# Designing a minibinder for a DUF86 domain-containing protein

The target is a DUF86 domain-containing protein.

Target sequence: MSGKELRPDRHALLELDALLDQIARRRDAGNRTRYDTDADYRWVLHRLWIAVGNEAHAYTEAAGLHPLKVQPWGTLYRLRNVIAHTRLPDIDEDHVWRMTVMRLDSLRDTVRKHLN

Starting binder: MDDPNLSNPKDRAVYDAFQLAHRVADEVPDEDQIPEYVELAMDVAVDALLAHSDLVTDDEIVRYTAMAAKVSKLGADIDEDEVRRRYARARRRR

Here is the predicted structure of the unmutated complex.
Amino acid sequence: MSGKELRPDRHALLELDALLDQIARRRDAGNRTRYDTDADYRWVLHRLWIAVGNEAHAYTEAAGLHPLKVQPWGTLYRLRNVIAHTRLPDIDEDHVWRMTVMRLDSLRDTVRKHLN
Amino acid sequence: MDDPNLSNPKDRAVYDAFQLAHRVADEVPDEDQIPEYVELAMDVAVDALLAHSDLVTDDEIVRYTAMAAKVSKLGADIDEDEVRRRYARARRRR
């Protein structure tokens, strides 16, 4: 047992790192056409982005940060809220896919910097 | 950009411009400064893409810069005319 592994803010960052790795593996195994045509692939990515936003929120709570004002955590929590509360046909799938392919690596770097 | 091929020089140039813009936007110290940092991120993206003007057209620089700003701010509307003004300023500096 380690006292560092029990801290809630560090625990949230470790979960974020693992979830972003999961998204990265699925990004690497797919493409935009699969995202558009394979609902199982798309919905797993939706669920993973929801989990990322939930852990970003958990991090801000544990760190005493505002959940929407401090980036990138605010962006991740807003994305979670959009995916979780928007009717499926109305979800901006271009945005979700572009987060997955264009923003993911910078998010992974930021999480890892906070883990030190 | 939907399926970037990072071995392709054009795709790599666009991808790198997005990463630079995202890092700027993610460093905003508080919510009141988000618009200012998104504008700085747009300027950084325009400058990065102009360095590869042999690979991207003027219209592509405007469109990719708007996309980078949108992804940085999660769905905020980005005025392409504003991006064109930033592009024109950046081009005059070169």

Every structure and binding outcome here comes from computation, not measurement.

## 1. D3I+Y15W+G75N

Q: What happens with D3I+Y15W+G75N, which alters two binder loops and helix 1?

A: Predicted binding is far weaker, so the starting design remains the current lead. Binder Asp3 rests against target Asn31 and Arg32 and hydrogen-bonds to the latter's backbone. Binder Tyr15 meets target Met102 and hydrogen-bonds to Asp105, while binder Gly75 grazes target His95. Isoleucine and tryptophan remove those hydrogen-bonding groups, but the variant cannot be placed reliably, so the cause is uncertain.

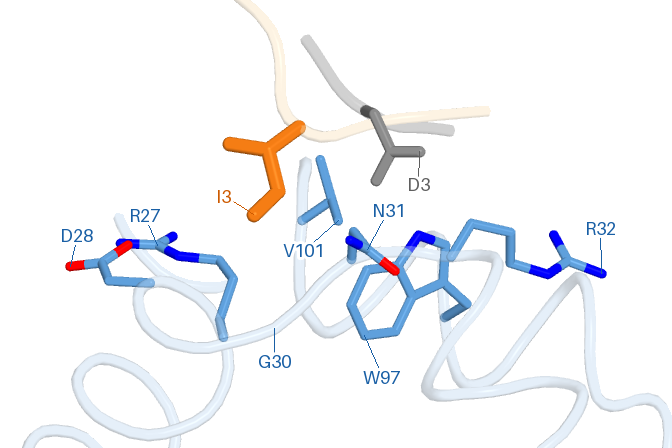
D3I, with the old side chain gray and the new one orange, near target Asn31, Arg32 and Trp97 in blue. Only one of the repeated predictions is pictured each time, with dashes for its possible hydrogen bonds; some don't hold up in repeat predictions, and the text doesn't count them.

## 2. H22Y+R23L+K70Y

Q: How does H22Y+R23L+K70Y, in helices 1 and 3, fare?

A: It is inferior by the score and is dropped. Binder Tyr22 keeps histidine's contacts with target Met102 and Arg103, but Leu23 loses arginine's salt bridge to target Asp109. Binder Tyr70 trades a salt bridge with target Asp92 for a hydrogen bond and touches His95. These changes arrive together, so none can take the blame alone.

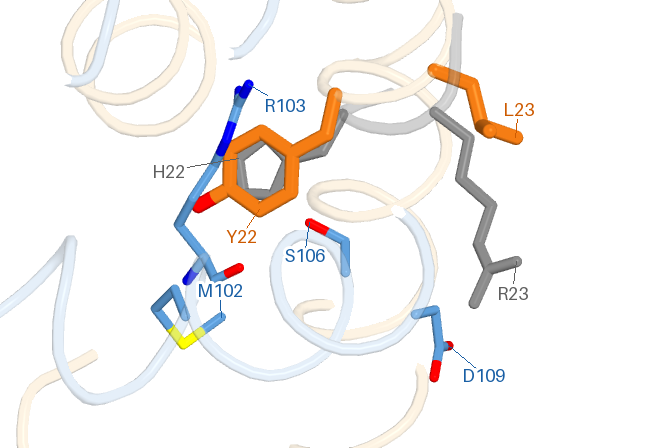
H22Y+R23L beside target Met102, Arg103, Ser106 and Asp109.

## 3. L74V

Q: What does L74V do in the loop after helix 3?

A: It is predicted to boost binding and becomes the current lead. Leucine lies against target Arg78, whereas valine also reaches Leu79 and His95. The shorter, branched side chain probably fits more snugly among these target helices. Elsewhere, binder Gln19 gains a hydrogen bond to the backbone of target Ser106, and binder Tyr37 replaces Val28 against target Gln71.

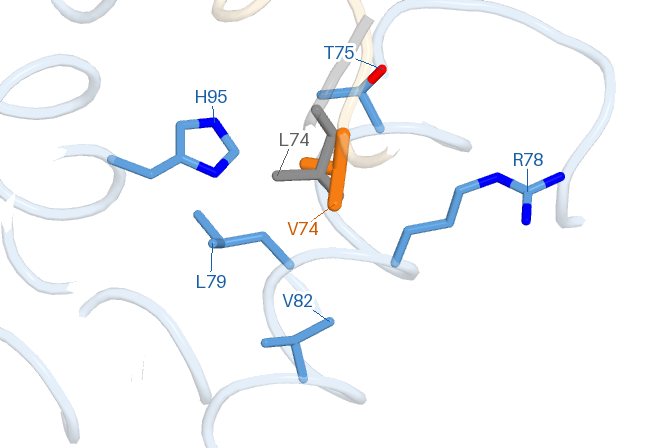
L74V among target Arg78, Leu79 and His95.

## 4. D2Q+E27V

Q: What follows from D2Q+E27V, in the N-terminal loop and helix 1?

A: Predicted binding is much weaker, and the current lead stays. Binder Asp2 forms a salt bridge with target Arg32, and binder Glu27 forms one with target Lys113. Neutral replacements cannot keep either charge pair, which may explain the result, though the variant has no dependable binding geometry to inspect.

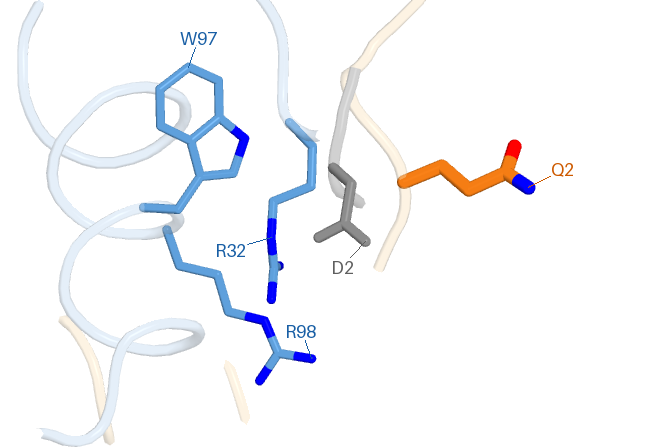
D2Q near target Arg32, Trp97 and Arg98.

## 5. M67P

Q: How does the design respond to M67P in helix 3?

A: This mutation is predicted to diminish binding sharply and is discarded. Binder Met67 leans on target Arg98; with proline, no convincing complex emerges. Proline lacks the backbone hydrogen that helical bonding uses, so it probably distorts the helix as well as removing methionine's contact.

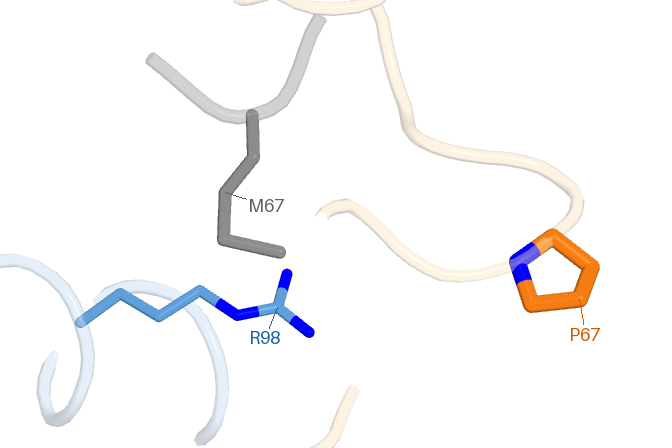
M67P laid onto the earlier design's pose, beside target Arg98.

## 6. D32E+Y37R

Q: Where does D32E+Y37R, in helix 2, leave the design?

A: It is inferior by the score, so neither mutation is kept. Binder Asp32 pairs with target Lys69, but the longer Glu32 finds no lasting partner despite its identical charge. Binder Arg37 touches target Gln71 as tyrosine does, while binder Asp26 loses target Pro72. The missing salt bridge is one plausible cause.

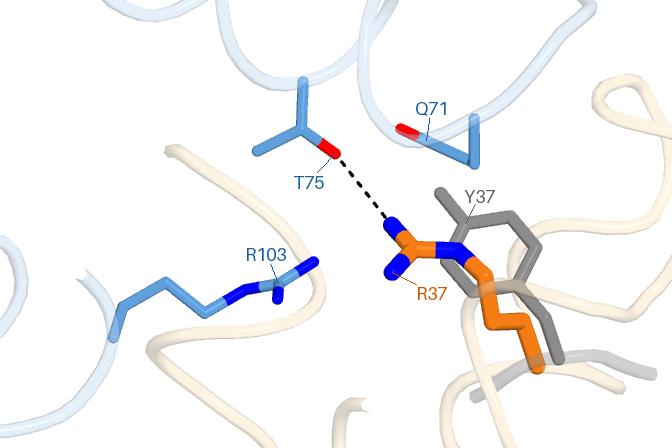
Y37R with target Gln71, Thr75 and Arg103.

## 7. F18R

Q: What about F18R in helix 1?

A: Predicted binding is far weaker, and the current lead stands. Binder Phe18 sits against target Met102, a favorable pairing of aromatic ring and nonpolar side chain. The variant's placement is uncertain, but a charged arginine probably suits this hydrophobic spot poorly.

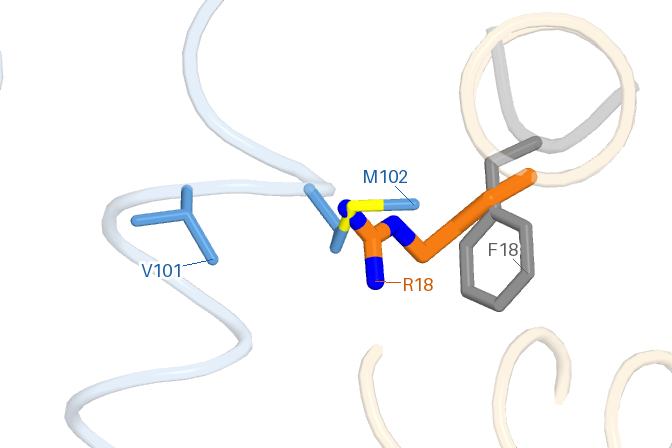
F18R laid onto the earlier design's pose, near target Val101 and Met102.

## 8. D3E+V71Y

Q: How does D3E+V71Y, in the N-terminal loop and helix 3, compare?

A: It is far inferior by the score and is set aside. In the current lead, binder Asp3 fits against target Asn31 and Arg32, and binder Val71 against target Met99 and Arg103. Either larger replacement might crowd its site, but without a trustworthy model of the complex this remains a guess.

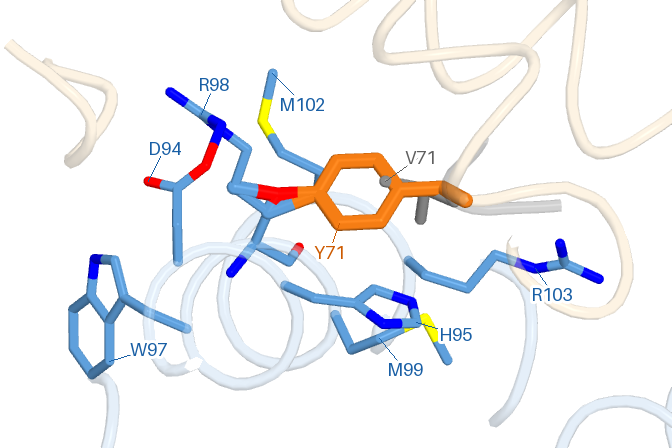
V71Y amid target Arg98, Met99, Met102 and Arg103.

## 9. S7D+K73F+Y87F

Q: What comes of S7D+K73F+Y87F, in two loops and helix 4?

A: Predicted binding is much stronger, and all three mutations enter the current lead. Binder positions 7 and 87 make no persistent target contact before or after, and position 73 only brushes target Thr75 either way. Binder His22 gains contact with target Ser106 and a hydrogen bond to the Met102 backbone, while the binder's Gln19 and Tyr37 lose the contacts acquired with L74V. The contacts do not explain so large a gain.

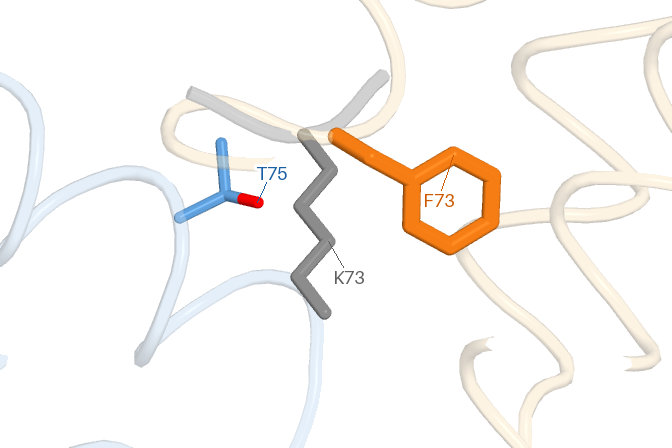
K73F beside target Thr75.

## 10. D3N+Q19D

Q: What is the effect of D3N+Q19D, in the N-terminal loop and helix 1?

A: The pair is predicted to diminish binding greatly and is rejected. Binder Asn3 gives up aspartate's hold on target Asn31 and Arg32, bonding instead to the backbones of Arg27 and Gly30. Binder Asp2 also loses its salt bridge to target Arg32. Binder Asp19 lacks glutamine's hydrogen bond to the target Met102 backbone and merely skims Ser106, perhaps because aspartate is shorter and cannot donate that bond. Either site could account for the loss.

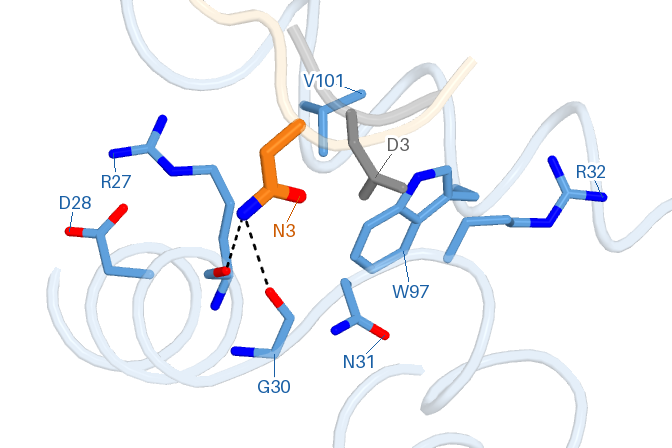
D3N near target Arg27, Gly30, Asn31 and Arg32.

## 11. D2N+Y15F+V28M

Q: How does D2N+Y15F+V28M, in helix 1 and its flanking loops, turn out?

A: Predicted binding is weaker, leaving the current lead in place. Binder Asn2 makes hydrogen bonds to target Arg32 and Arg98 where aspartate makes salt bridges. Binder Phe15 still meets target Met102 but has no hydroxyl for Asp105. Binder Met28, like valine, touches target Gln71. The lost charge and hydroxyl are the likeliest costs.

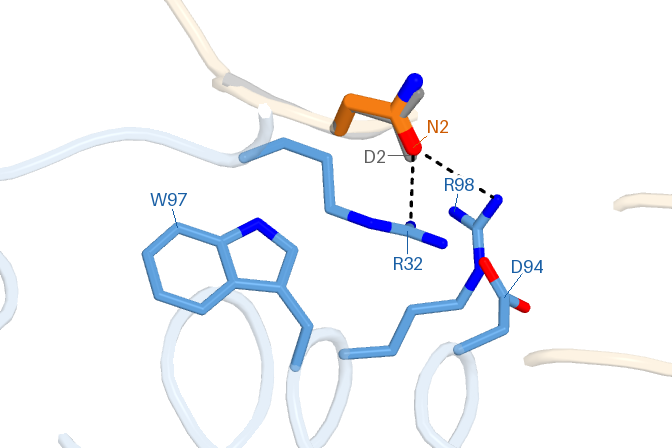
D2N with target Arg32, Asp94, Trp97 and Arg98.

## 12. D11G+V74D

Q: What happens with D11G+V74D, in helix 1 and the loop after helix 3?

A: The variant is far inferior by the score and goes no further. Binder Asp74 stays against target Thr75 and Arg78, adding a salt bridge to the latter, but loses valine's contacts with Leu79, His95 and Met99. Binder Lys70 also lets go of target His95. Binder position 11 has no regular target partner, though glycine could loosen its helix. This variant cannot separate the two effects.

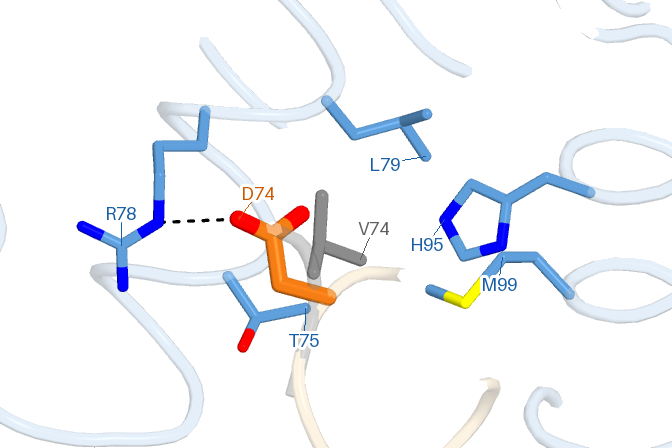
V74D among target Thr75, Arg78, Leu79, His95 and Met99.

## 13. K70R

Q: What does K70R do in helix 3?

A: Predicted binding is about the same, and lysine stays. Binder Arg70 keeps the backbone hydrogen bond with target His95 but loses lysine's packing there and its salt bridge to target Asp92. Those side-chain contacts therefore seem to contribute little.

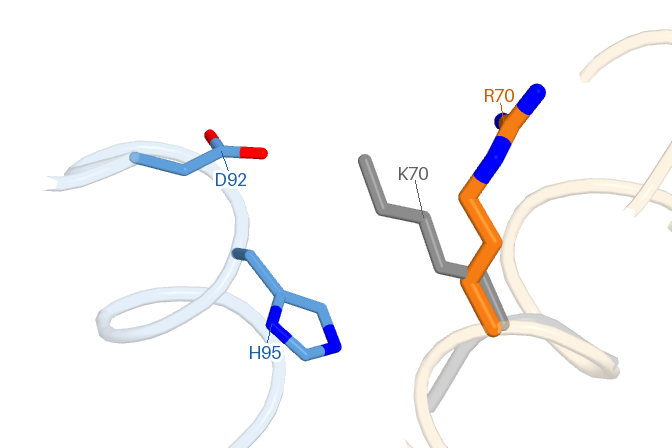
K70R beside target Asp92 and His95.

## 14. H22N+S53G+V74D

Q: And H22N+S53G+V74D, in helix 1 and two loops?

A: It is roughly level by the score and is not adopted. Binder Asn22 preserves histidine's contacts with target Met102, Arg103 and Ser106, while binder position 53 remains without a stable partner. Binder Asp74 again loses target Leu79, His95 and Met99, now without a salt bridge. V74D is thus tolerated here: either D11G drives the loss in variant 12, or the accompanying mutations compensate in this one.

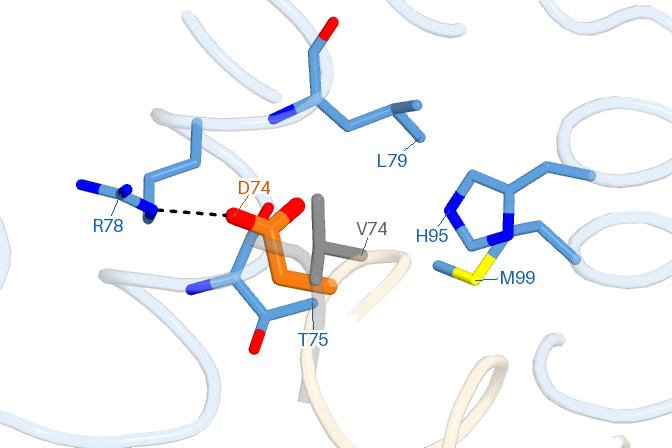
V74D with target Thr75, Arg78, Leu79, His95 and Met99.

## 15. M67E+V71L

Q: How does M67E+V71L, in helix 3, fare?

A: It is predicted to boost binding and becomes the current lead. Binder Glu67 keeps methionine's contact with target Arg98 and adds a salt bridge, despite lying near the target's negative Asp94. Binder Leu71 retains valine's contacts with target Arg98, Met99 and Arg103 and also reaches Met102. Together these gains apparently outweigh losses elsewhere, including the salt bridge from binder Asp2 to target Arg98.

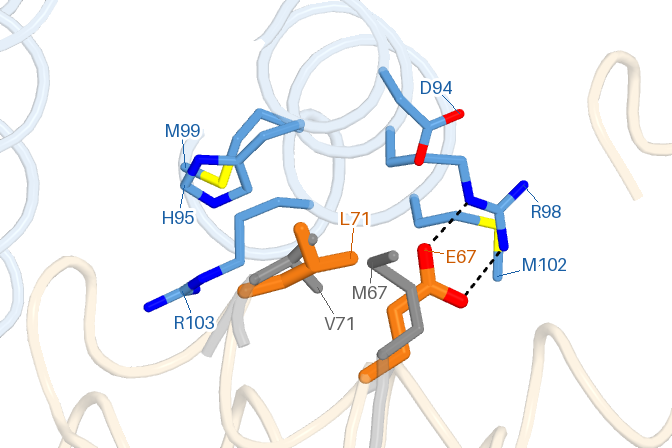
M67E+V71L near target Asp94, Arg98, Met99 and Met102.

## 16. F18W+Q19W+F73Q

Q: What follows from F18W+Q19W+F73Q, in helix 1 and the loop after helix 3?

A: Predicted binding is far weaker, so the current lead holds. Binder Trp18 still meets target Met102, but Trp19 exchanges the hydrogen bond to that residue's backbone for contact with target Ser106 and Asp109. Binder Gln73 loses phenylalanine's contact with target Gln71 and only grazes Thr75. Added bulk or these lost interactions may be responsible.

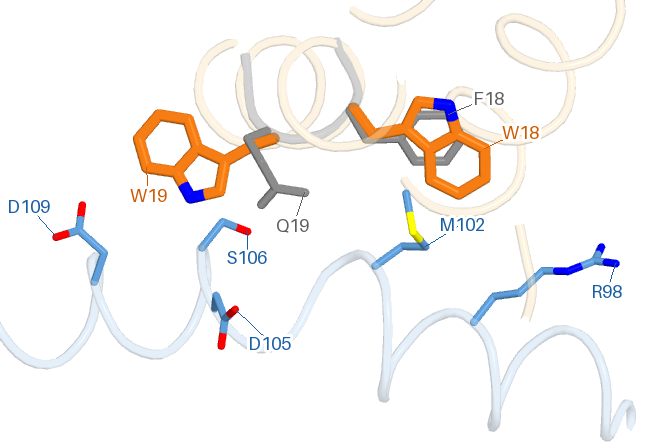
F18W+Q19W beside target Met102, Ser106 and Asp109.

## What this target wants from a binder

The best design is variant 15, carrying S7D+M67E+V71L+K73F+V74 from the successive leads, where Val74 comes from L74V, together with Y87F. Its interface is modelled with confidence, and its predicted binding is far stronger than the starting design's.

Final binder: MDDPNLDNPKDRAVYDAFQLAHRVADEVPDEDQIPEYVELAMDVAVDALLAHSDLVTDDEIVRYTAEAAKLSFVGADIDEDEVRRRFARARRRR

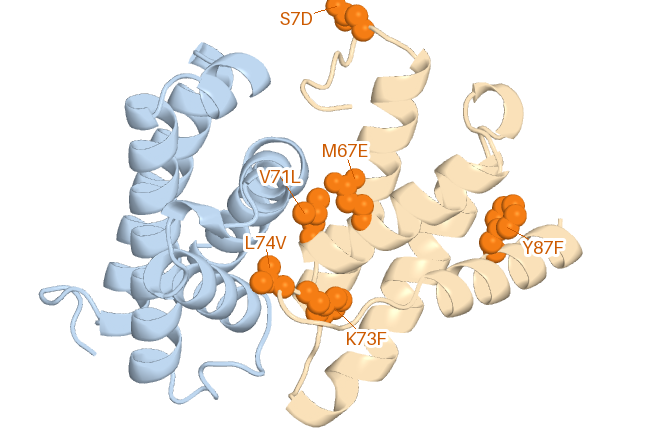
The final complex, with the target pale blue, the binder pale orange and side chains that differ from the start as orange spheres.

The predictions favor nonpolar contacts around target Met102, supplied by binder Met1, Tyr15, Phe18 and Leu71. Phe18 has the clearest support, since F18R is tested alone. A compact valine at binder position 74 is preferred to leucine near target Arg78, Leu79 and His95, although aspartate is tolerated in one combination.

Around this center, they favor acidic side chains facing the target's basic ones: binder Asp2, Asp26, Glu31 and Glu67 pair with target Arg32, Arg103, Lys69 and Arg98, respectively. Hydrogen bonds from binder Asp3, Tyr15 and Gln19 also appear worth preserving, though these positions change only in combinations. Binder position 70 accepts lysine or arginine, and S7D+K73F+Y87F is favored as a group for unclear reasons.

The predictions argue against proline at binder position 67 and arginine at 18. More tentatively, they disfavor neutralizing binder Asp2, replacing Asp3 or Gln19, and introducing glycine at 11 or a bulky tyrosine at 71.